# Designing an antibody Fv against an anti-anti-sigma factor

A glutamate in a loop between a helix and a strand marks this site on an anti-anti-sigma factor from Burkholderiales. Nearby lie polar strand residues and a helical patch of alanines and leucine.

Target: MLILPQALTQTQATQSLAGLAAEMANEGEQVVVDVAPLAQFDSVALAVLLALHRQAQALGKSLQLQGTPPRLADLARLYGVSDLLGLAPAVAPAGPR

Starting antibody: VH: QVQLVQSGAEVKKPGASVKVSCKASGYTFTKSLIHWVRQAPGQGLEWMGRIYPEYDDTKYAPRLQDRVTMTRDTSTSTVYMELSSLRSEDTAVYYCARPYNYRGWYWGQGTTVTVSS VL: DVVMTQSPLSLPVTLGQPASISCKSSQSLLRSNGNNGLNWFQQRPGQSPRRLIYWASNRLSGVPDRFSGSGSGTDFTLKISRVEAEDVGVYYCMQSLTGERTFGQGTRLEIK

Co-folded model of the target and the binder:
């Protein structure tokens, strides 16, 4: 299992991505990424997760996130990458119409 | 198209070493793993290990880790598997294989290694 | 080390009858997300192995629906509902939970 750090902003992204990508080779054919530790982040965290997804596909592995914070799920929806990251798509609520 | 082309058959004596090559084409060589699997005559499949060419990172089966070495040459898109201190039990067909779309593998054609006195 | 043990090692079957192959793991293959790192391969005579089943029960595209996988944790089963002549070969389970891969000994399926 890959475990995300507490912070993924511009400052940490390059080093964190390199470490996580290298560790992925030691995972089985399904790579579970624990996102729950992530507390301090911006859109750079999405870029890191998308890069990990591309890396998993290149290695012939599947990537699955677990413990995604609601704020990160909202950010993924805002940037239109929820489906690519395997996050549950928003069900259109019965809204005020 | 993805291809894995292995070196030709080898005959070795006990105690020698063998180095089998696997040349990859049709994909980004450094970004995928290459696994090595062998099969002795009339026997099952045995995973020997894998190499991650981008980082020159290897993982070997515990039974073989003292005798197997995997290397790569990124300039020729080729991986190598070297097995030392050969025994008659090492007589097998040796395959390189590349995982794709995380469910299937492309296999090399196999390399027969015969260890006999 | 994960050890994979298959039974039976030899399986003669009458054409059109069901076949069942057991695979046991020395360690649980169950992930925290509920998936198992267990696979089934088929090797027909003179051919490279091909994967039939991934994550214990999922058939790959092009695998006939007479093949099914089941089980979780340490105990897994491959079933063929009606054996056909083309099913002759050796069947392997393989764990893919860890960065290693471990095959079972193989089960040779033959038509009586």
């Amino acid at each position: 299992m890959l475990i995300l750090p507490q912070a993924l902003t511009q400052t940490q992204a390059t080093q964190s991505l390199a470490g996580l990508a290298a560790e992925m080779a030691n995972e089985g054919e399904q790579v579970v990424v624990d996102v729950a530790p992530l507390a301090q982040f911006d859109s750079v965290a999405l870029a890191v997760l998308l890069a990990l997804h591309r890396q998993a596909q290149a290695l012939g592995k599947s990537l699955q996130l677990q413990g995604t914070p609601p704020r990160l799920a909202d950010l993924a929806r805002l940037y239109g990458v929820s489906d690519l990251l395997g996050l549950a798509p928003a069900v259109a609520p019965a809204g005020p119409r | 198209q993805v291809q894995l082309v292995q070196s030709g058959a080898e005959v070795k004596k006990p105690g020698a070493s063998v180095k089998v090559s696997c040349k990859a084409s049709g994909y980004t060589f450094t970004k995928s793993l290459i696994h090595w699997v062998r099969q002795a005559p009339g026997q099952g499949l045995e995973w020997m290990g894998r190499i991650y060419p981008e980082y020159d990172d290897t993982k070997y089966a515990p039974r073989l880790q003292d005798r197997v070495t995997m290397t790569r040459d990124t300039s020729t898109s080729t991986v190598y598997m070297e097995l030392s201190s050969l025994r008659s039990e090492d007589t097998a067909v040796y395959y390189c294989a590349r995982p794709y779309n995380y469910r299937g593998w492309y296999w090399g054609q196999g390399t027969t290694v015969t260890v006999s006195s | 080390d994960v050890v994979m043990t298959q039974s039976p090692l030899s399986l003669p079957v009458t054409l059109g009858q069901p076949a069942s192959i057991s695979c046991k793991s020395s360690q649980s293959l169950l992930r925290s997300n509920g998936n198992n790192g267990l696979n089934w391969f088929q090797q027909r005579p003179g051919q490279s192995p091909r994967r039939l089943i991934y994550w214990a029960s999922n058939r790959l595209s092009g695998v006939p629906d007479r093949f099914s996988g089941s089980g979780s944790g340490t105990d897994f089963t491959l079933k063929i509902s009606r054996v056909e002549a083309e099913d002759v070969g050796v069947y392997y389970c393989m764990q893919s939970l860890t960065g290693e891969r471990t095959f079972g000994q193989g089960t040779r399926l033959e038509i009586k």

Structures and binding changes alike come from computation, and none was measured in the lab. Numbering is sequential along each chain; antibody residues are marked VH or VL, and unmarked residues are the target's.

Initially, VL surrounds Glu29 and Gln30, while VH covers the helical patch. Each candidate is compared with its parent, the best design so far.

1. What follows from VH W105N + VL S32L + VL W55Q? VH Trp105 grazes Glu29, VL Ser32 hydrogen-bonds to Gln66, and VL Trp55 lies against Gln30 and Ser62. Prediction: severely damaging. No reliable binding pose emerges, perhaps partly because glutamine cannot replace the broad ring of VL Trp55.

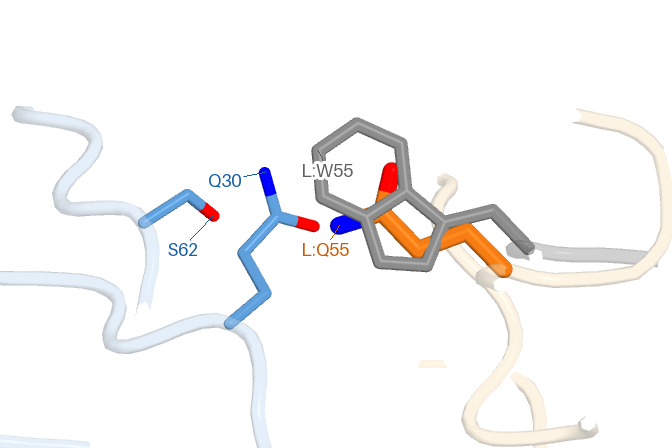
VL W55Q overlaid on the parent's pose near Gln30 and Ser62, with the old side chain gray, the new orange and target residues blue. The close-ups each come from a single predicted structure, whose polar contacts are dashed; the description keeps to bonds found in a majority of the models.

2. How does VH P99W + VL N33V + VL R101K fare? VH Pro99 brushes Leu59 and Gly60, VL Asn33 hydrogen-bonds to Gln30 and Gln64, and VL Arg101 rests on Glu29. Prediction: the set is damaging and leaves the pose uncertain. Valine's inability to form side-chain hydrogen bonds may contribute.

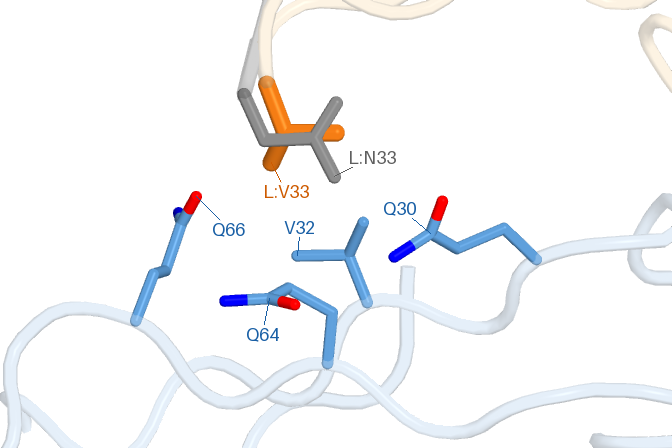
VL N33V beside Gln30, Val32, Gln64 and Gln66.

3. What about VH K31I + VH D57I + VL T98E? The original residues only skim the target, near Ala58, Ala25 and Glu27 respectively. Prediction: strongly damaging, with no dependable pose. Such faint contacts do not explain the result.

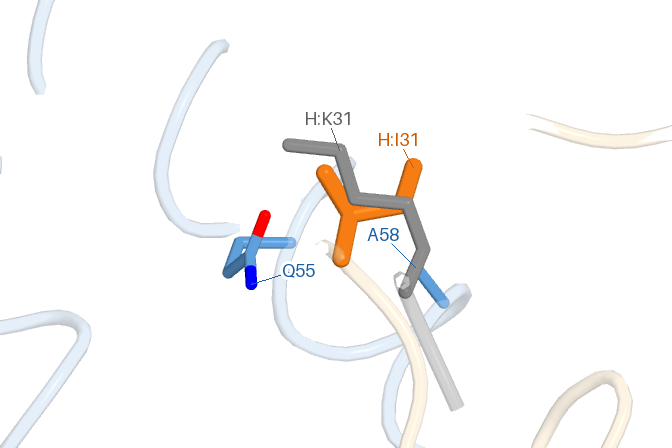
VH K31I near Gln55 and Ala58.

4. Where does VH L33W + VL L97Q + VL G99T lead? VH Leu33 sits against Leu59, while VL Leu97 and VL Gly99 form backbone hydrogen bonds with Gly28 and Asn26. Prediction: highly damaging. The antibody cannot be placed reliably, possibly because tryptophan or threonine crowds a close fit.

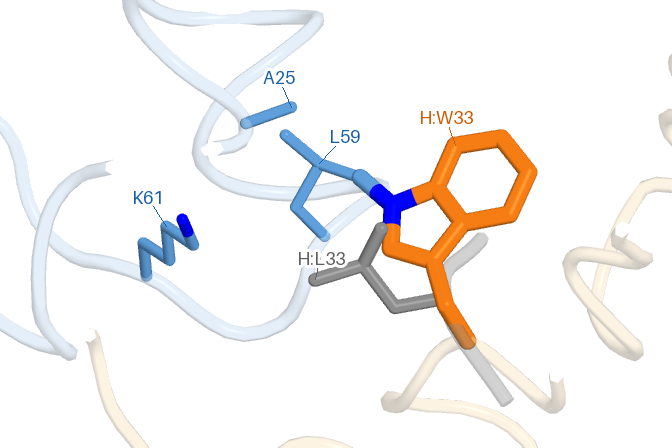
VH L33W with Ala25, Leu59 and Lys61.

5. What happens with VH Y102I + VL S96T? VH Tyr102 bonds to Gly60 backbone to backbone and covers Lys61 and Ser62; VL Ser96 holds Glu29 through backbone and side-chain hydrogen bonds. Prediction: this pair is severely damaging, and its pose is unresolved. Threonine's extra methyl may fit poorly beside Glu29, though neither substitution is tested alone.

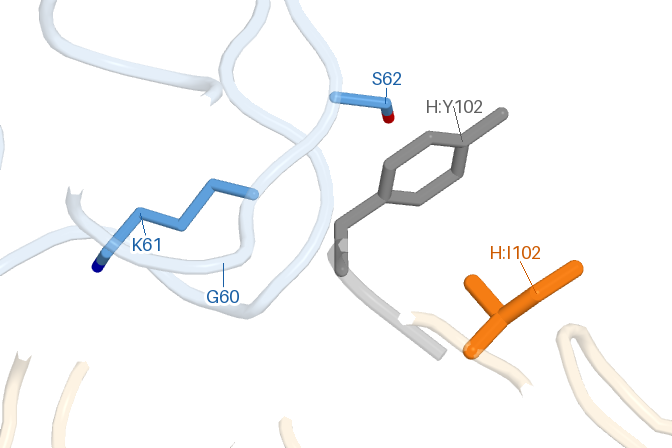
VH Y102I overlaid on the parent's pose by Gly60, Lys61 and Ser62.

6. And VH Y102S + VH W105N + VL N39K? VH Tyr102 lies over Lys61 and Ser62, and the other two graze Glu29. Prediction: very damaging. There is no trustworthy pose to inspect, but removing two aromatic rings could unsettle CDR-H3.

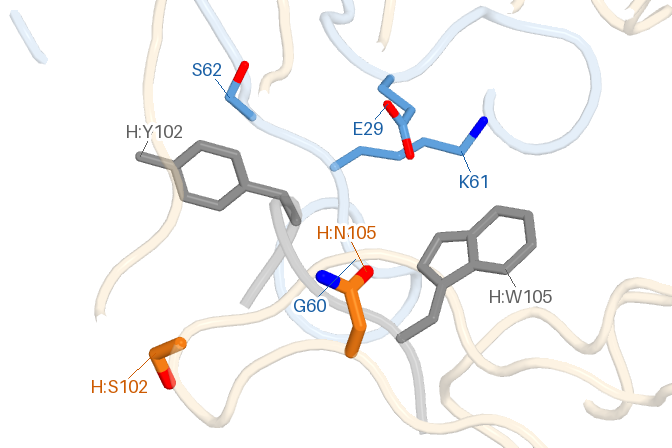
VH Y102S + VH W105N on the parent's pose, with Glu29, Gly60, Lys61 and Ser62.

7. What do two tyrosines do in VH P99Y + VL S96Y? VH Pro99 skirts Leu59 and Gly60, and VL Ser96 bonds to Glu29. Prediction: together they are strongly damaging. No clear pose forms, and lack of room for the rings is a plausible cause.

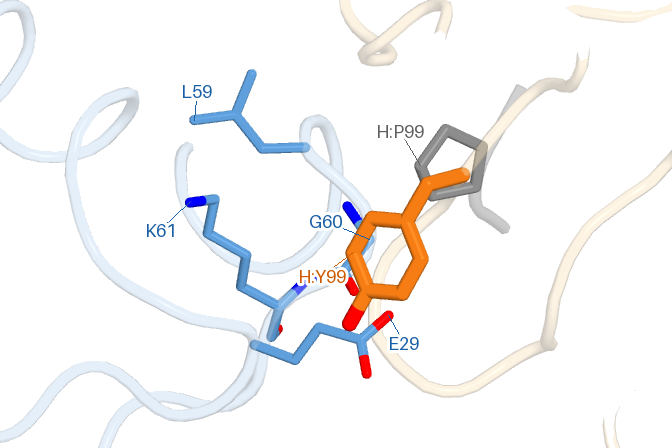
VH P99Y on the parent's pose, among Glu29, Leu59, Gly60 and Lys61.

8. How about VL R31D + VL G99A? VL Arg31 leans on Gln30 and bonds to its backbone, while VL Gly99 pairs with the Asn26 backbone. Prediction: heavily damaging, without a credible pose. One possibility is that aspartate brings unwelcome negative charge toward the acidic loop.

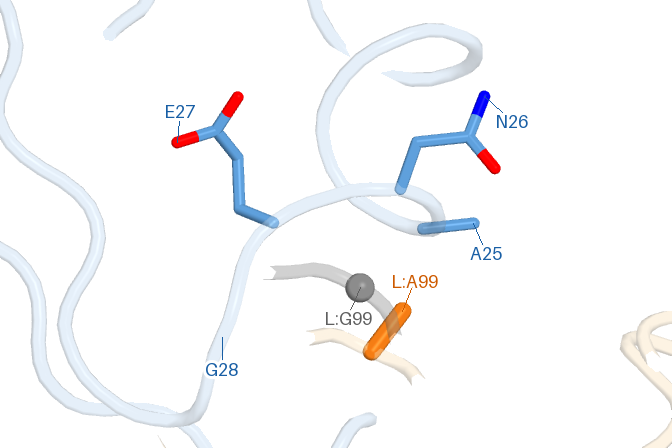
VL G99A beside Ala25, Asn26, Glu27 and Gly28.

9. What comes of VH L33D + VL L97A + VL T98L? VH Leu33 meets Leu59, VL Leu97 pairs with the Gly28 backbone, and VL Thr98 brushes Asn26 through Gly28. Prediction: the combination is severely damaging. Its pose is uncertain, but a carboxylate against nonpolar Leu59 would probably be costly.

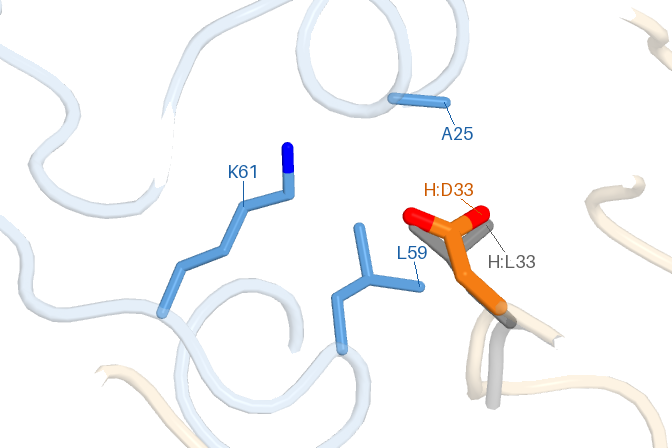
VH L33D on the parent's pose, near Ala25, Leu59 and Lys61.

10. What would you expect of VH Y52L + VL R101Y? VH Tyr52 covers Ala25 and Leu59 and hydrogen-bonds to Gln55; VL Arg101 touches Glu29, close to the like-charged Lys61. Prediction: advantageous, and this candidate becomes the parent. VH Leu52 keeps the Leu59 contact and VL Tyr101 rests on Glu29. Relief of repulsion from Lys61 may help, although the two effects cannot be separated.

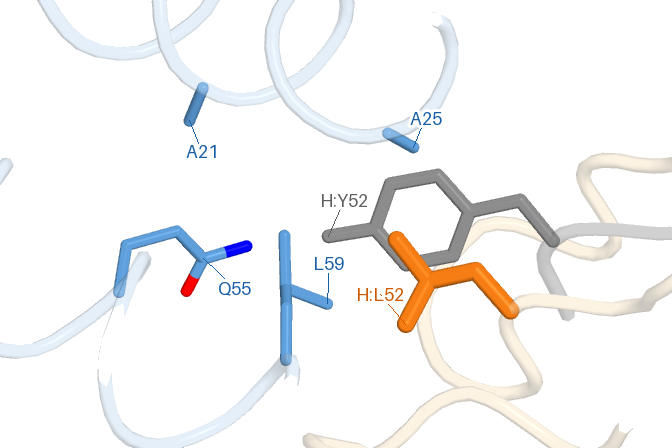
VH Y52L with Ala21, Ala25, Gln55 and Leu59.

11. How does VH N101R + VH Y102I + VL R31S compare? VH Asn101 grazes Gly60, VH Tyr102 engages Gly60 through Ser62, and VL Arg31 lies on Gln30. Prediction: the trio is advantageous and is carried forward. Neither new VH residue holds a steady contact, and VL Ser31 merely brushes Val32. Elsewhere, VH Lys59 meets Asn26, VH Pro99 meets Gly60, and VH Arg103 bonds to the Glu29 backbone, suggesting that CDR-H3 resettles. VH Y102I also appeared in candidate 5, so its company evidently matters.

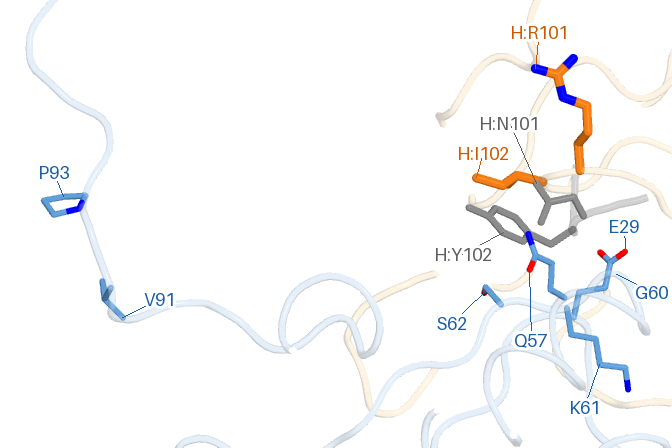
VH N101R + VH Y102I near Glu29, Gln57, Gly60, Lys61 and Ser62.

12. What results from VH L33W + VH R50Y + VL W55L? VH Leu33 touches Leu59, VH Arg50 hydrogen-bonds to Asn26 and the Ala25 backbone, and VL Trp55 covers Gln30 and Ser62. Prediction: strongly damaging, with no reliable pose. Three established contact residues change at once, and any could be responsible.

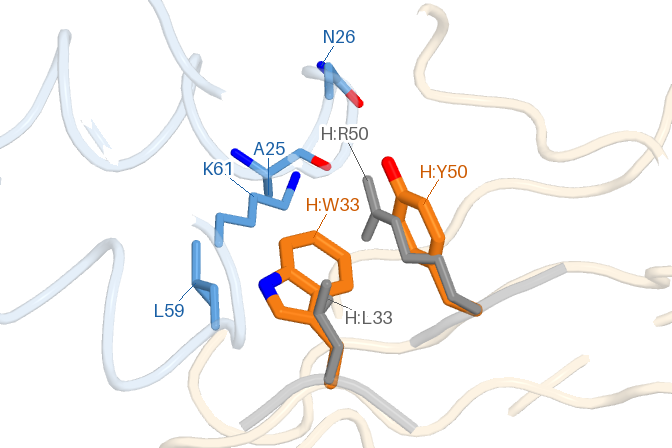
VH L33W + VH R50Y on the parent's pose, with Ala25, Asn26, Leu59 and Lys61.

13. What about VH D57E + VL S96Q + VL Y101V? VH Asp57 skims Asn26, while VL Ser96 bonds to Glu29 and VL Tyr101 presses against it. Prediction: highly damaging. VH Glu57 gains a hydrogen bond to Asn26, but VL Gln96 touches Glu29 without bonding and VL Val101 makes no steady contact. The looser hold on Glu29 probably outweighs new contacts along the helices.

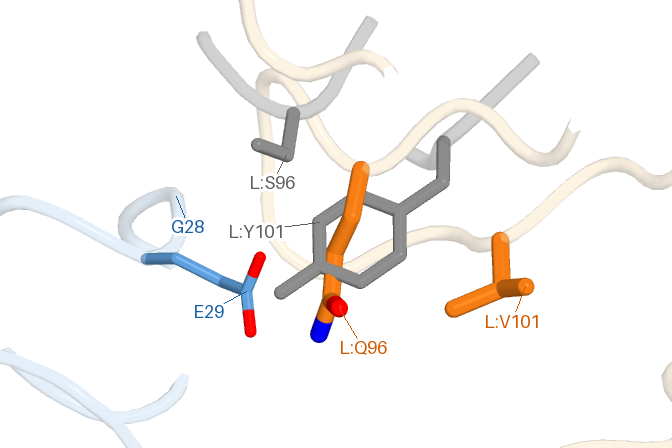
VL S96Q + VL Y101V beside Gly28 and Glu29.

14. Where does VH S32G + VL A56V + VL G99A take the design? VH Ser32 bonds to the Ala58 backbone, VL Ala56 has no steady contact, and VL Gly99 now only grazes Asn26 through Gly28. Prediction: advantageous, giving a new parent. VL Ala99 nestles against Asn26 and Glu27, VH Gly32 loses the bond, and VL Val56 stays off the target. VH Tyr100 and VH Arg101 engage Gln57 as VH Lys59 and VH Arg103 let go. Better packing may explain the gain, and candidate 8's result now seems to reflect VL R31D or that earlier parent.

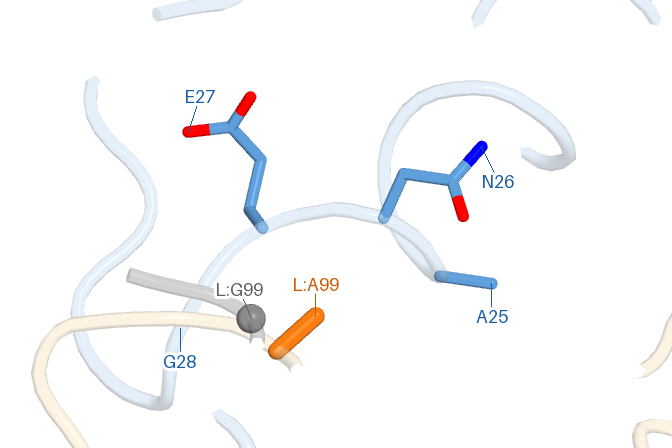
VL G99A with Ala25, Asn26, Glu27 and Gly28.

15. What follows from VH Y55F + VL S31R + VL S96G? The parent's residues contact Ala22, Gln30 and Glu29 respectively. Prediction: tolerated, with essentially no change, so the parent stays. VH Phe55 and VL Arg31 keep the same partners, and VL Gly96 retains the backbone bond to Glu29. A new bond from VL Asn39 to Glu29 may offset the missing serine hydroxyl.

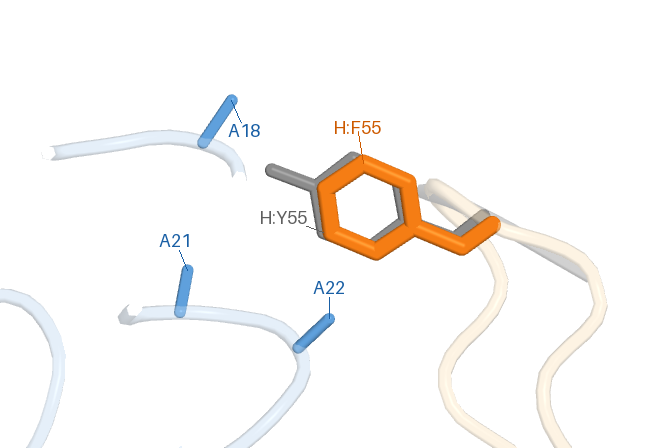
VH Y55F near Ala18, Ala21 and Ala22.

16. How does VH L52I + VH P99H fare? VH Leu52 rests on Leu59, and VH Pro99 on Gly60. Prediction: the pair is severely damaging. VH Ile52 still meets Leu59 and VH His99 bonds to Glu29 and the Gly60 backbone, yet VH Arg50 loses its Ala25 packing and Asn26 bond. Histidine's bulk may shift the interface, as tryptophan and tyrosine might have done here.

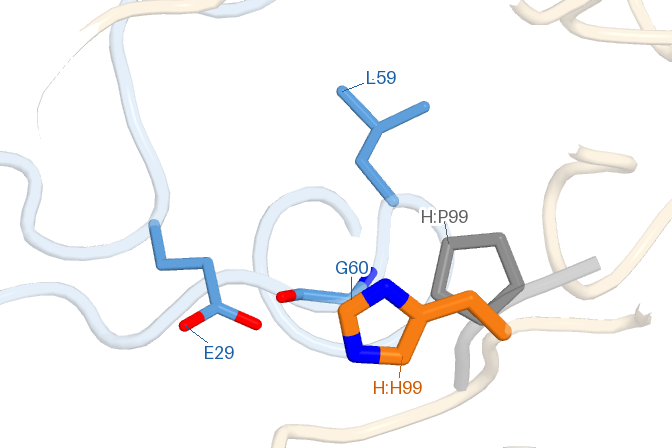
VH P99H among Glu29, Leu59 and Gly60.

17. What happens with VH Y100L + VL S31H + VL S32I? VH Tyr100 covers Gln57 and Ala58, VL Ser31 touches Gln30, and VL Ser32 grazes Val32. Prediction: tolerated but neutral, and the parent is kept. VL His31 bonds to the Gln30 backbone and VL Ile32 reaches Met1 and Val32, while VH Leu100 only brushes Gly60 and neighbouring CDR-H3 contacts fade. Gains and losses appear to cancel.

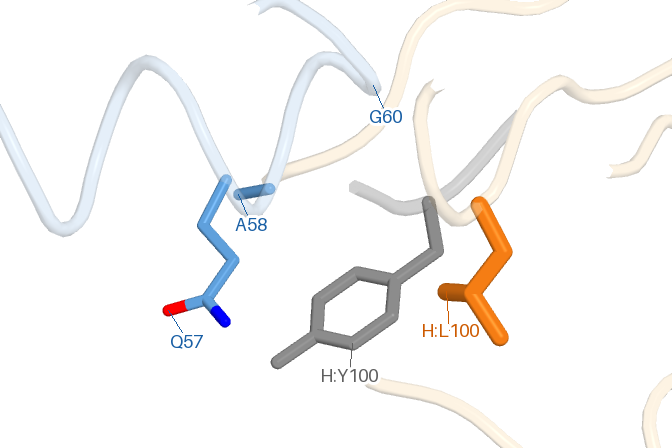
VH Y100L near Gln57, Ala58 and Gly60.

The best design is candidate 14, carrying VH S32G + Y52L + N101R + Y102I and VL R31S + A56V + G99A + R101Y. It is predicted to bind far better than the start, with moderate confidence in the modelled interface.

Final antibody: VH: QVQLVQSGAEVKKPGASVKVSCKASGYTFTKGLIHWVRQAPGQGLEWMGRILPEYDDTKYAPRLQDRVTMTRDTSTSTVYMELSSLRSEDTAVYYCARPYRIRGWYWGQGTTVTVSS VL: DVVMTQSPLSLPVTLGQPASISCKSSQSLLSSNGNNGLNWFQQRPGQSPRRLIYWVSNRLSGVPDRFSGSGSGTDFTLKISRVEAEDVGVYYCMQSLTAEYTFGQGTRLEIK

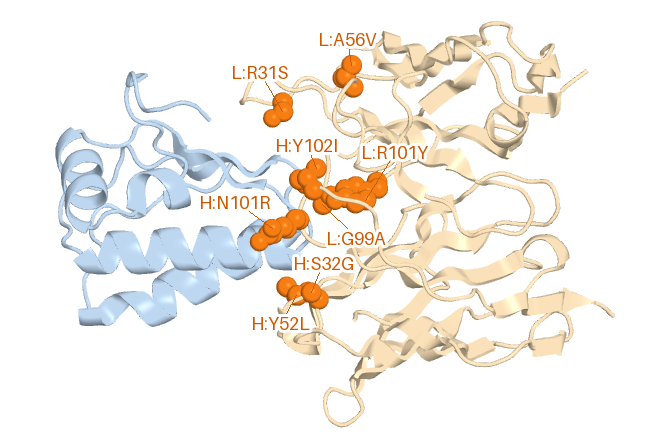
The final complex, with the target pale blue, the antibody pale orange and side chains that differ from the start as orange spheres.

What, then, does this target want? The predictions favor enclosing Glu29 with a salt bridge from VL Arg51, a backbone bond from a small residue at VL 96, and packing from VL Trp55, VL Tyr101 and, in the final model, VH Ile102. The amides of VL Asn33 and VL Asn35 suit Gln30, and alanine at VL 99 fits against Asn26 and Glu27. On the helices, the favored design offers leucines at VH 33 and 52 to Leu59, an aromatic ring at VH 55 to Ala22, VH Arg50 to Ala25 and Asn26, and VH Tyr100 and VH Arg101 to Gln57.

The predictions disfavor anything larger than serine at VL 96, aromatic rings at VH 99, tryptophan or aspartate at VH 33, and possibly positive charge at VL 101, near Lys61. Since every candidate combines substitutions, each of these preferences remains an inference.